Engineer: How does a small binder hold on to a surface where exposed tryptophans and other nonpolar side chains sit among charges and backbone groups that need hydrogen-bond partners? That is the problem posed by our target, the head-to-tail stopper.

The target sequence: MNAADAIAAAWFVWPVSVQRHAGEGPYEPAFDPAVTVLGKITTKRKLVKAADGSEVISEARVSMHVNTLTIPVGSLVTFPPEFGGRTAVVLAEQRHDDGNGLTPNFYSIDLT

The starting minibinder, 67 residues long: SSLKERIEMRKFIRMIRALAKQISFEQVENWYNFFKPDAEGELLAPKQITLIALLKEEIDKRKAENQ

Predicted starting complex, target first:
């Protein structure tokens, strides 16, 4: 395990429950079964650019290991009790991988 | 905290100190700036708080060595 991976593992410590958006039904979206992902949680309100290019305000961001399986826009994320236990919707997602390790590599999602 | 938690935290501190010495000053600074909180009141776990402090410790140490 390299230094960057060890430092990242110490950072992504909060469990979140993720139900990945799996498609659209005629009346409601479909989701995969919930799985636990470890992340860093930030609850600062931010102006973010949604997938369609519009600007929206996120209430939270979760950063995760750079190799985290994509969590599509529209997925559901449930926070642990320390953060109120609420369920939020993914507004945007980004993968940050610079290939050299000078900055941390990570995967992040912006949430309602 | 329990004895187990204290032992695991000491192992963690030793590991992070060793790893921080192995990377460049630029990497330590970049990682520190990434991890430090953007705003007051962010909820951080003990390992997160400790990681930030250990990266800062290494930065200060290297700056003193370059004086």

Analyst: It has to cover nonpolar surface without stranding polar groups. Every structure and outcome here is computed, so a prediction rather than an assay decides each comparison.

Engineer: What happens in the first round, with alanine in place of the binder's Thr50?

Analyst: It scores about level with the start, which remains the running best. Neither side chain at this third-helix position makes steady contact with the target, so the hydroxyl appears dispensable.

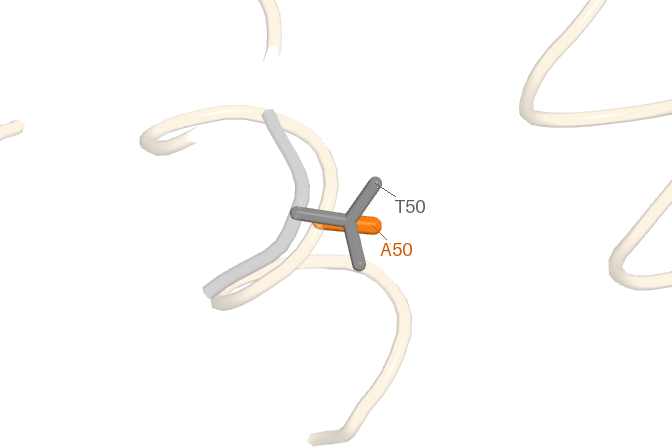
Alanine in place of binder Thr50, with the old side chain gray and the new one orange; target residues are blue in close-ups, though none is near enough here. Only one of the repeated predictions is pictured each time, with dashes for its possible hydrogen bonds; only those that persist from model to model count as bonds in the text.

Engineer: And tyrosine in place of the binder's Trp31?

Analyst: That comes out far ahead in the prediction and becomes the running best. On the second helix, tyrosine keeps tryptophan's contacts with target Ala4, Thr103 and Pro104, trades Ile7 for Ala8, and hydrogen bonds to the Gly101 backbone. Binder Leu19, Gln22 and Ile23 also gain contacts, suggesting that the smaller ring lets the surfaces settle together.

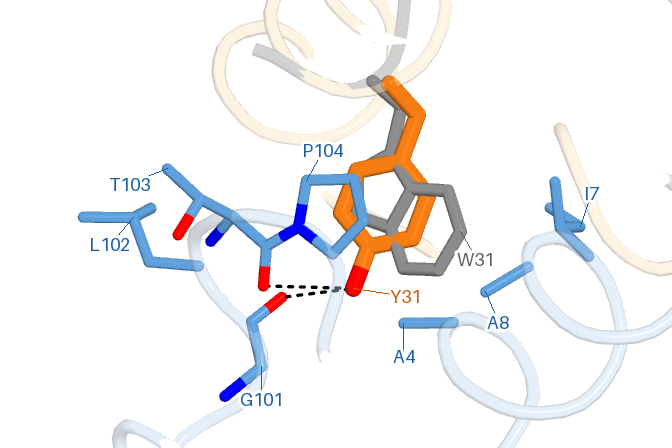
Tyrosine in place of binder Trp31, among target Ala4, Ile7, Ala8 and Gly101 through Pro104.

Engineer: What about glycine in place of its neighbor, Asn30?

Analyst: The design is more likely to bind, by the model, and glycine is kept. Asparagine's hydrogen bond to the backbone of target Leu102 disappears, and glycine only grazes that loop. Binder Tyr31, however, now reaches target Ile7 and Leu102 and moves its hydrogen bond from Gly101 to the Ala4 backbone. Removing a side chain may help the adjacent ring fit.

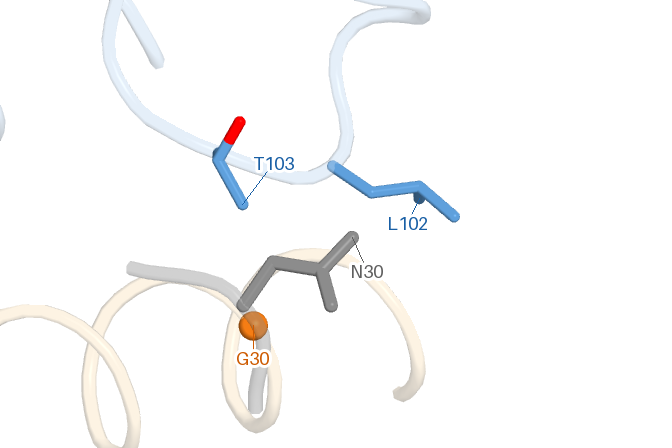
Glycine in place of binder Asn30, beside target Leu102 and Thr103.

Engineer: How does alanine fare in place of the binder's Leu19?

Analyst: The prediction hardly moves, so leucine stays. From the first helix, alanine still meets target Ala3 and Ile7, though it loses Ala6. Leucine's full bulk seems unnecessary here.

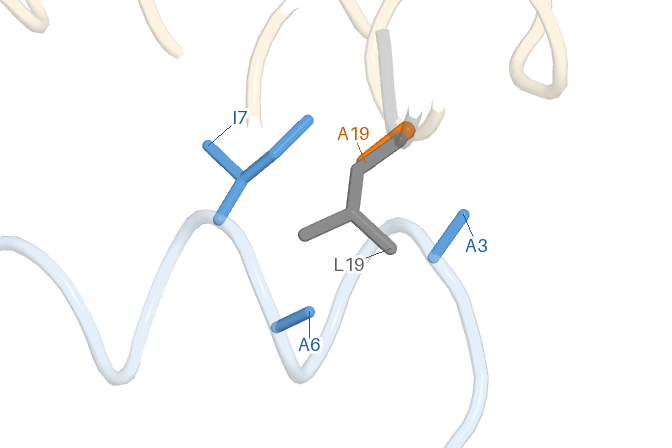
Alanine in place of binder Leu19, near target Ala3, Ala6 and Ile7.

Engineer: Suppose the binder has lysine in place of Leu43?

Analyst: It scores far below the running best and is set aside. Either residue in this loop lies against target Glu82 and Phe83, while binder Asp38 loses contact with target Trp11. That small difference doesn't readily explain so large a drop.

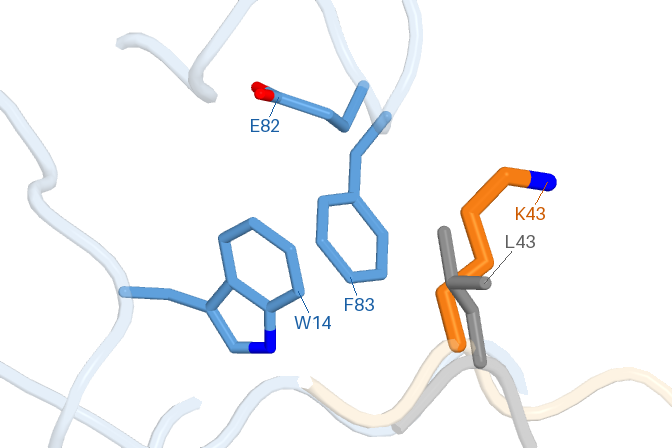
Lysine in place of binder Leu43, with target Trp14, Glu82 and Phe83.

Engineer: What if lysine in place of Leu43 comes with lysine in place of Pro37 and serine in place of Lys47?

Analyst: That binder outperforms the running best in silico, and all three mutations carry forward. Their own contacts are unchanged: position 37 has no steady partner, 43 meets target Glu82 and Phe83, and 47 brushes target Val13. Elsewhere, binder Phe35 regains target Ile7, and binder Asp38 gains hydrogen bonds to target Trp11 and Lys40. Removing proline may relax the second helix, but this round cannot assign credit.

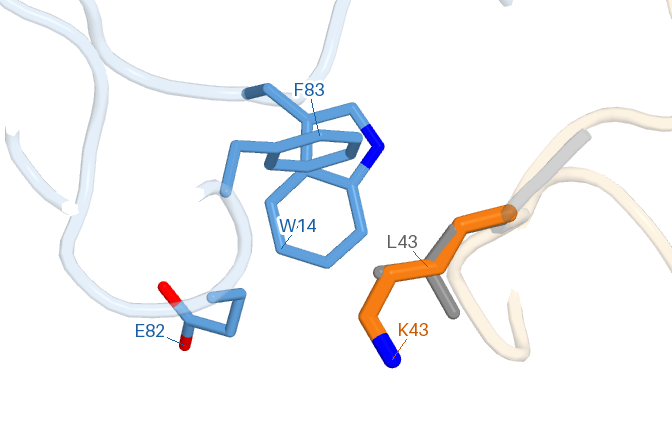
Lysine in place of binder Leu43, shown by target Trp14, Glu82 and Phe83.

Engineer: And with leucine back in place of the binder's Lys43?

Analyst: The two score about the same, so lysine remains. Both rest on target Glu82 and Phe83. The previous gain therefore probably comes from binder position 37, 47 or both, and lysine's earlier penalty seems to depend on the surrounding sequence.

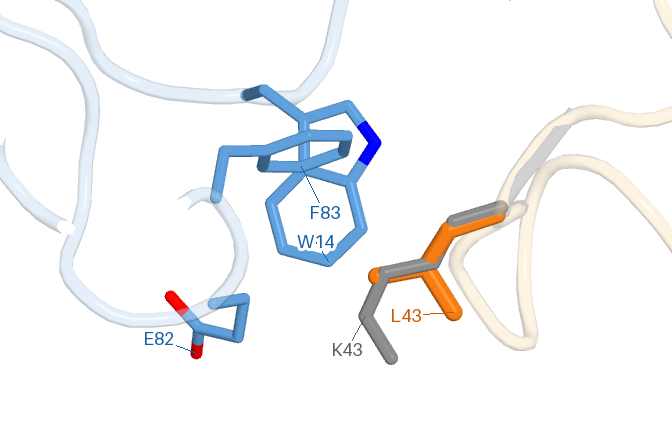
Leucine in place of binder Lys43, with target Trp14, Glu82 and Phe83.

Engineer: What does tyrosine do in place of the binder's Phe34?

Analyst: Predicted binding is essentially unchanged, and phenylalanine stays. Either ring extends from the second helix onto target Pro104 and Phe106. Tyrosine also touches target Thr103, but the shared aromatic face probably does the work.

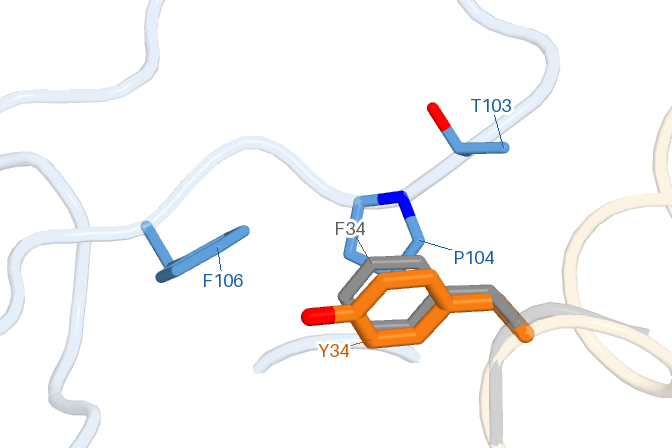
Tyrosine in place of binder Phe34, against target Thr103, Pro104 and Phe106.

Engineer: How about a binder with methionine in place of Phe34, glutamate in place of Leu44 and valine in place of Gln48?

Analyst: It falls far behind in the prediction and is dropped. On the third helix, valine still touches target Trp11 and Val13 but cannot make glutamine's hydrogen bonds to Trp14 and the Trp11 backbone. In the loop, glutamate exchanges leucine's contact with target Trp11 for a salt bridge to Lys40. Methionine keeps the ring's partners and adds target Trp11 and Thr103, while binder Asp38 loses its hydrogen bonds. Disruption around the tryptophans is a plausible cause, though no mutation is isolated.

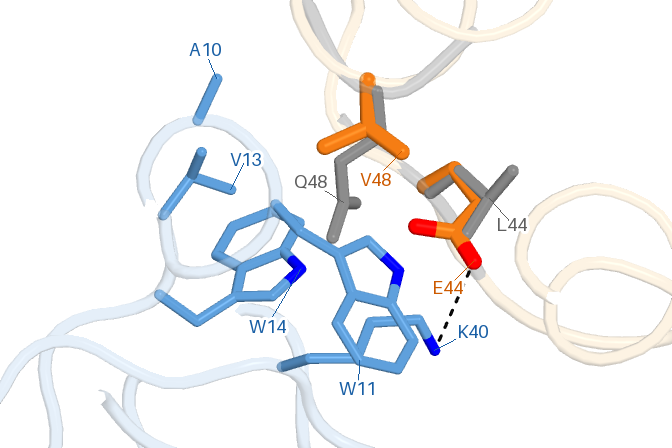
Valine in place of binder Gln48 and glutamate in place of Leu44, near target Trp11, Val13, Trp14 and Lys40.

Engineer: What follows from leucine in place of the binder's Asp38?

Analyst: It is predicted to weaken binding, so aspartate stays. From the second helix, aspartate hydrogen bonds to target Trp11 and holds Lys40 through a salt bridge and a backbone hydrogen bond. Leucine scarcely reaches either, and binder Ala39 and Leu44 lose target Trp11 too. The carboxylate may position this whole stretch.

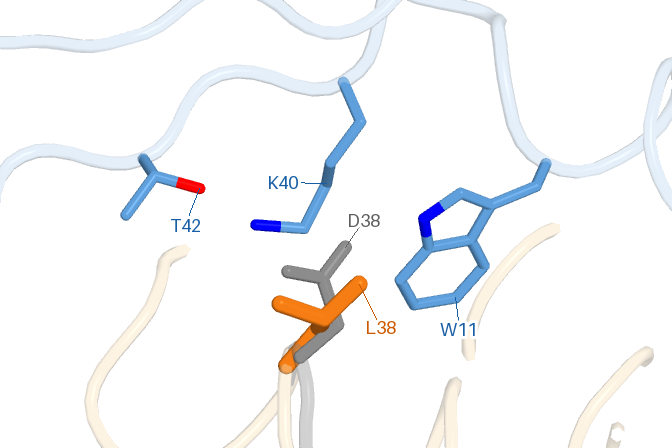
Leucine in place of binder Asp38, beside target Trp11, Lys40 and Thr42.

Engineer: And isoleucine in place of the binder's Leu55?

Analyst: That roughly ties in silico, leaving the running best as it is. Both isomers reach from the third helix to target Ile7, so the exact branching seems unimportant.

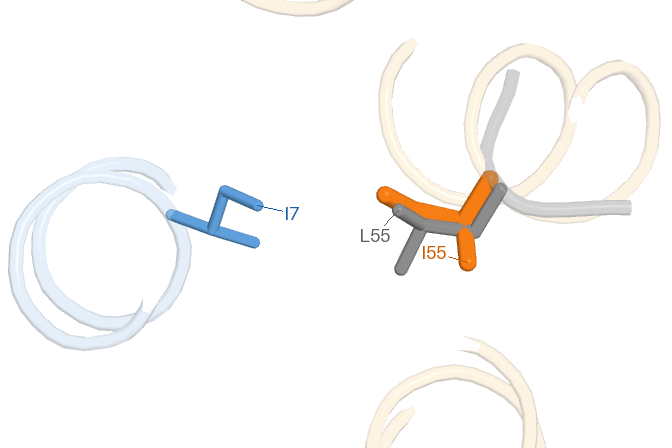
Isoleucine in place of binder Leu55, next to target Ile7.

Engineer: What about tyrosine in place of the binder's Phe12?

Analyst: It is about as likely to bind, by the model, and isn't adopted. Phenylalanine on the first helix rests on target Ala10, which tyrosine only skims. That contact may be peripheral.

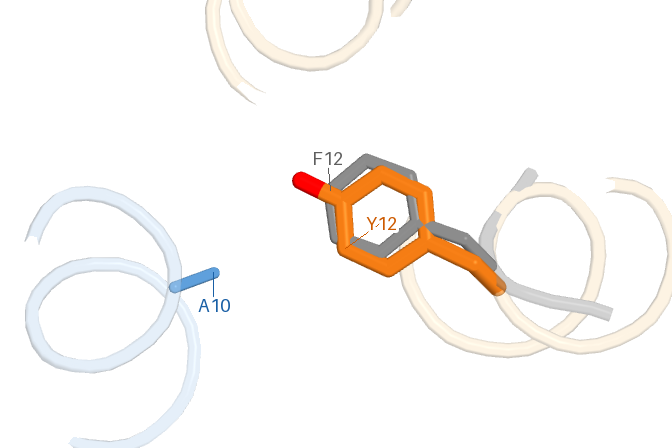
Tyrosine in place of binder Phe12, near target Ala10.

Engineer: Take isoleucine in place of Gln27, threonine in place of Tyr31 and glutamate in place of Leu44. How does that binder do?

Analyst: It underperforms by a wide margin in silico, and nothing is kept. Isoleucine touches target Leu102 but gives up glutamine's hydrogen bond to the Gly101 backbone. Threonine makes only glancing contact where tyrosine spans the target's helix and loop, and glutamate leaves target Trp11. Lost nonpolar coverage could explain the result, but the mutations' shares are unknown.

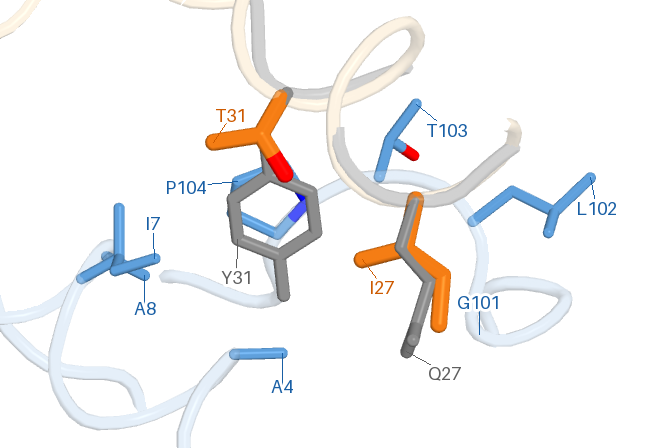
Threonine in place of binder Tyr31 and isoleucine in place of Gln27, among target Ala4, Ile7, Ala8 and Gly101 through Pro104.

Engineer: What happens with arginine in place of the binder's Leu55?

Analyst: The design is far less likely to bind, by the model, so leucine stays. The prediction settles on no reliable arrangement of the complex, so arginine's contacts can't be read. Since leucine and isoleucine both suit target Ile7, a long, charged side chain may fit this nonpolar spot poorly.

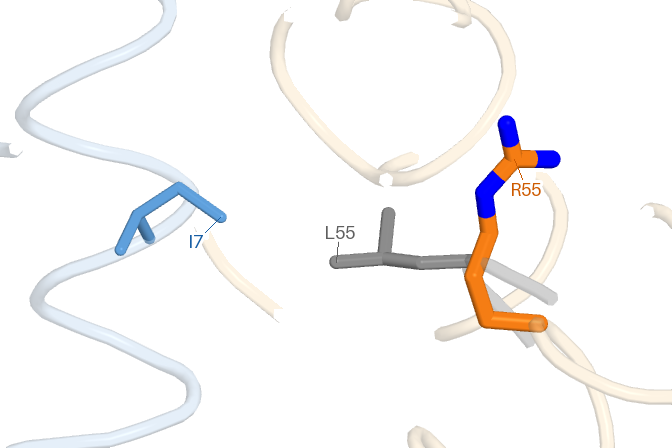
Arginine in place of binder Leu55, with target Ile7.

Engineer: And arginine in place of the binder's Lys43?

Analyst: It scores on a par with the running best, which keeps lysine. Arginine retains the contacts with target Glu82 and Phe83 and adds a hydrogen bond to the Glu82 backbone. Such a bond may gain little over one to water.

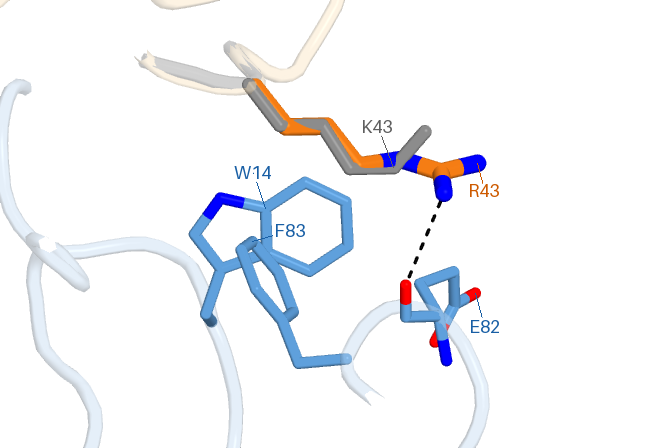
Arginine in place of binder Lys43, by target Trp14, Glu82 and Phe83.

Engineer: How does the binder respond to proline in place of Ala20, phenylalanine in place of Ile23 and aspartate in place of Glu42?

Analyst: The set is predicted to weaken binding greatly and is discarded. Proline loses alanine's faint touch on target Ile7, and phenylalanine, in a loop, trades target Ala4 for Ile7. Aspartate stays by target Thr42 and Thr43 and adds a salt bridge to Lys40. Meanwhile, binder Tyr31 loses target Ala4 and Ala8. Proline might distort the first helix, or the new ring might crowd the tyrosine, but the causes can't be separated.

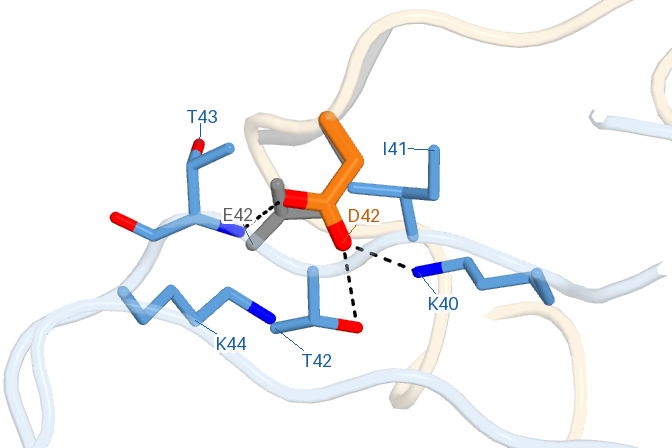
Aspartate in place of binder Glu42, alongside target Lys40 through Lys44.

Engineer: What of a binder with tyrosine in place of Gly30, asparagine in place of Tyr31 and valine in place of Leu44?

Analyst: It comes out behind in the prediction, so the running best holds. The new tyrosine meets target Thr103 and Pro104, but asparagine retains only Pro104 from the old ring's broad footprint. Valine leaves target Trp11, and binder Gln48 loses its hydrogen bond to target Trp14. A ring at position 30 apparently can't offset these combined losses.

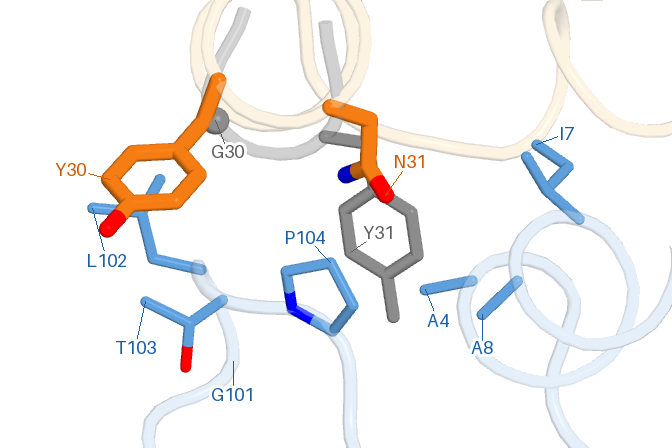
Asparagine in place of binder Tyr31 and tyrosine in place of Gly30, among target Ala4, Ile7, Ala8 and Gly101 through Pro104.

Engineer: And methionine in place of the binder's Glu42?

Analyst: Predicted binding stays about the same, and glutamate is retained. Methionine lies along target Thr42 and Thr43 without glutamate's hydrogen bonds to Thr43. Either those bonds add little in this loop, or nonpolar contact compensates.

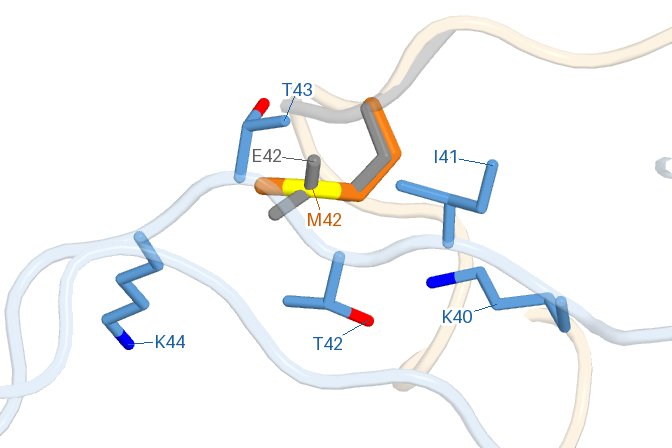
Methionine in place of binder Glu42, alongside target Lys40 through Lys44.

Engineer: Which design is best overall?

Analyst: The binder carrying Gly30, Tyr31, Lys37, Lys43 and Ser47. It scores far above the start, and its interface is predicted with confidence.

Its sequence: SSLKERIEMRKFIRMIRALAKQISFEQVEGYYNFFKKDAEGEKLAPSQITLIALLKEEIDKRKAENQ

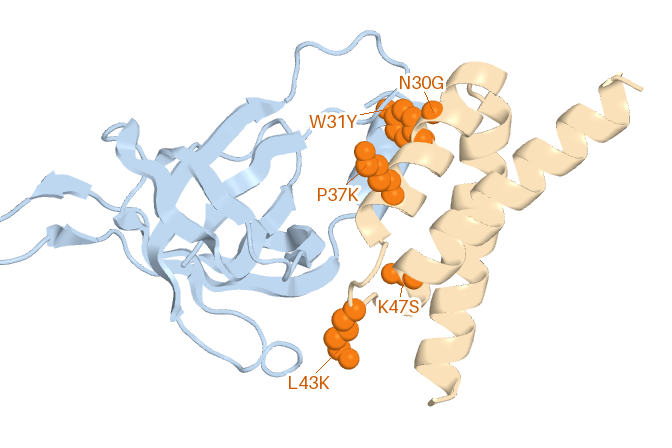
The whole final complex, with the target pale blue, the binder pale orange and side chains that differ from the start as orange spheres.

Engineer: So what does this target want from a binder?

Analyst: The predictions favor nonpolar coverage with well-placed polar partners. At binder position 31, they prefer tyrosine to tryptophan for bridging the target's Ala4 to Ala8 stretch and its Leu102 to Pro104 loop, with glycine alongside at 30. Either phenylalanine or tyrosine at 34 covers target Pro104 and Phe106, and either leucine or isoleucine at 55 suits target Ile7.

Around target Trp11, the favored binder places nonpolar Phe35, Leu44, Leu51 and Ile52. Its Asp38 links target Trp11 and Lys40, and its Gln48 hydrogen bonds to target Trp11 and Trp14. Support for Leu44 and Gln48 comes only from combined mutations, as does that for Lys37 and Ser47. Binder positions 12, 19, 42 and 50 tolerate the single changes tried, while tolerance at 43 depends on context.

The predictions argue against arginine at 55 and leucine at 38. With less certainty about the cause, they also disfavor combinations that remove the ring at 31, replace the binder's Leu44 or Gln48, or put proline in its first helix.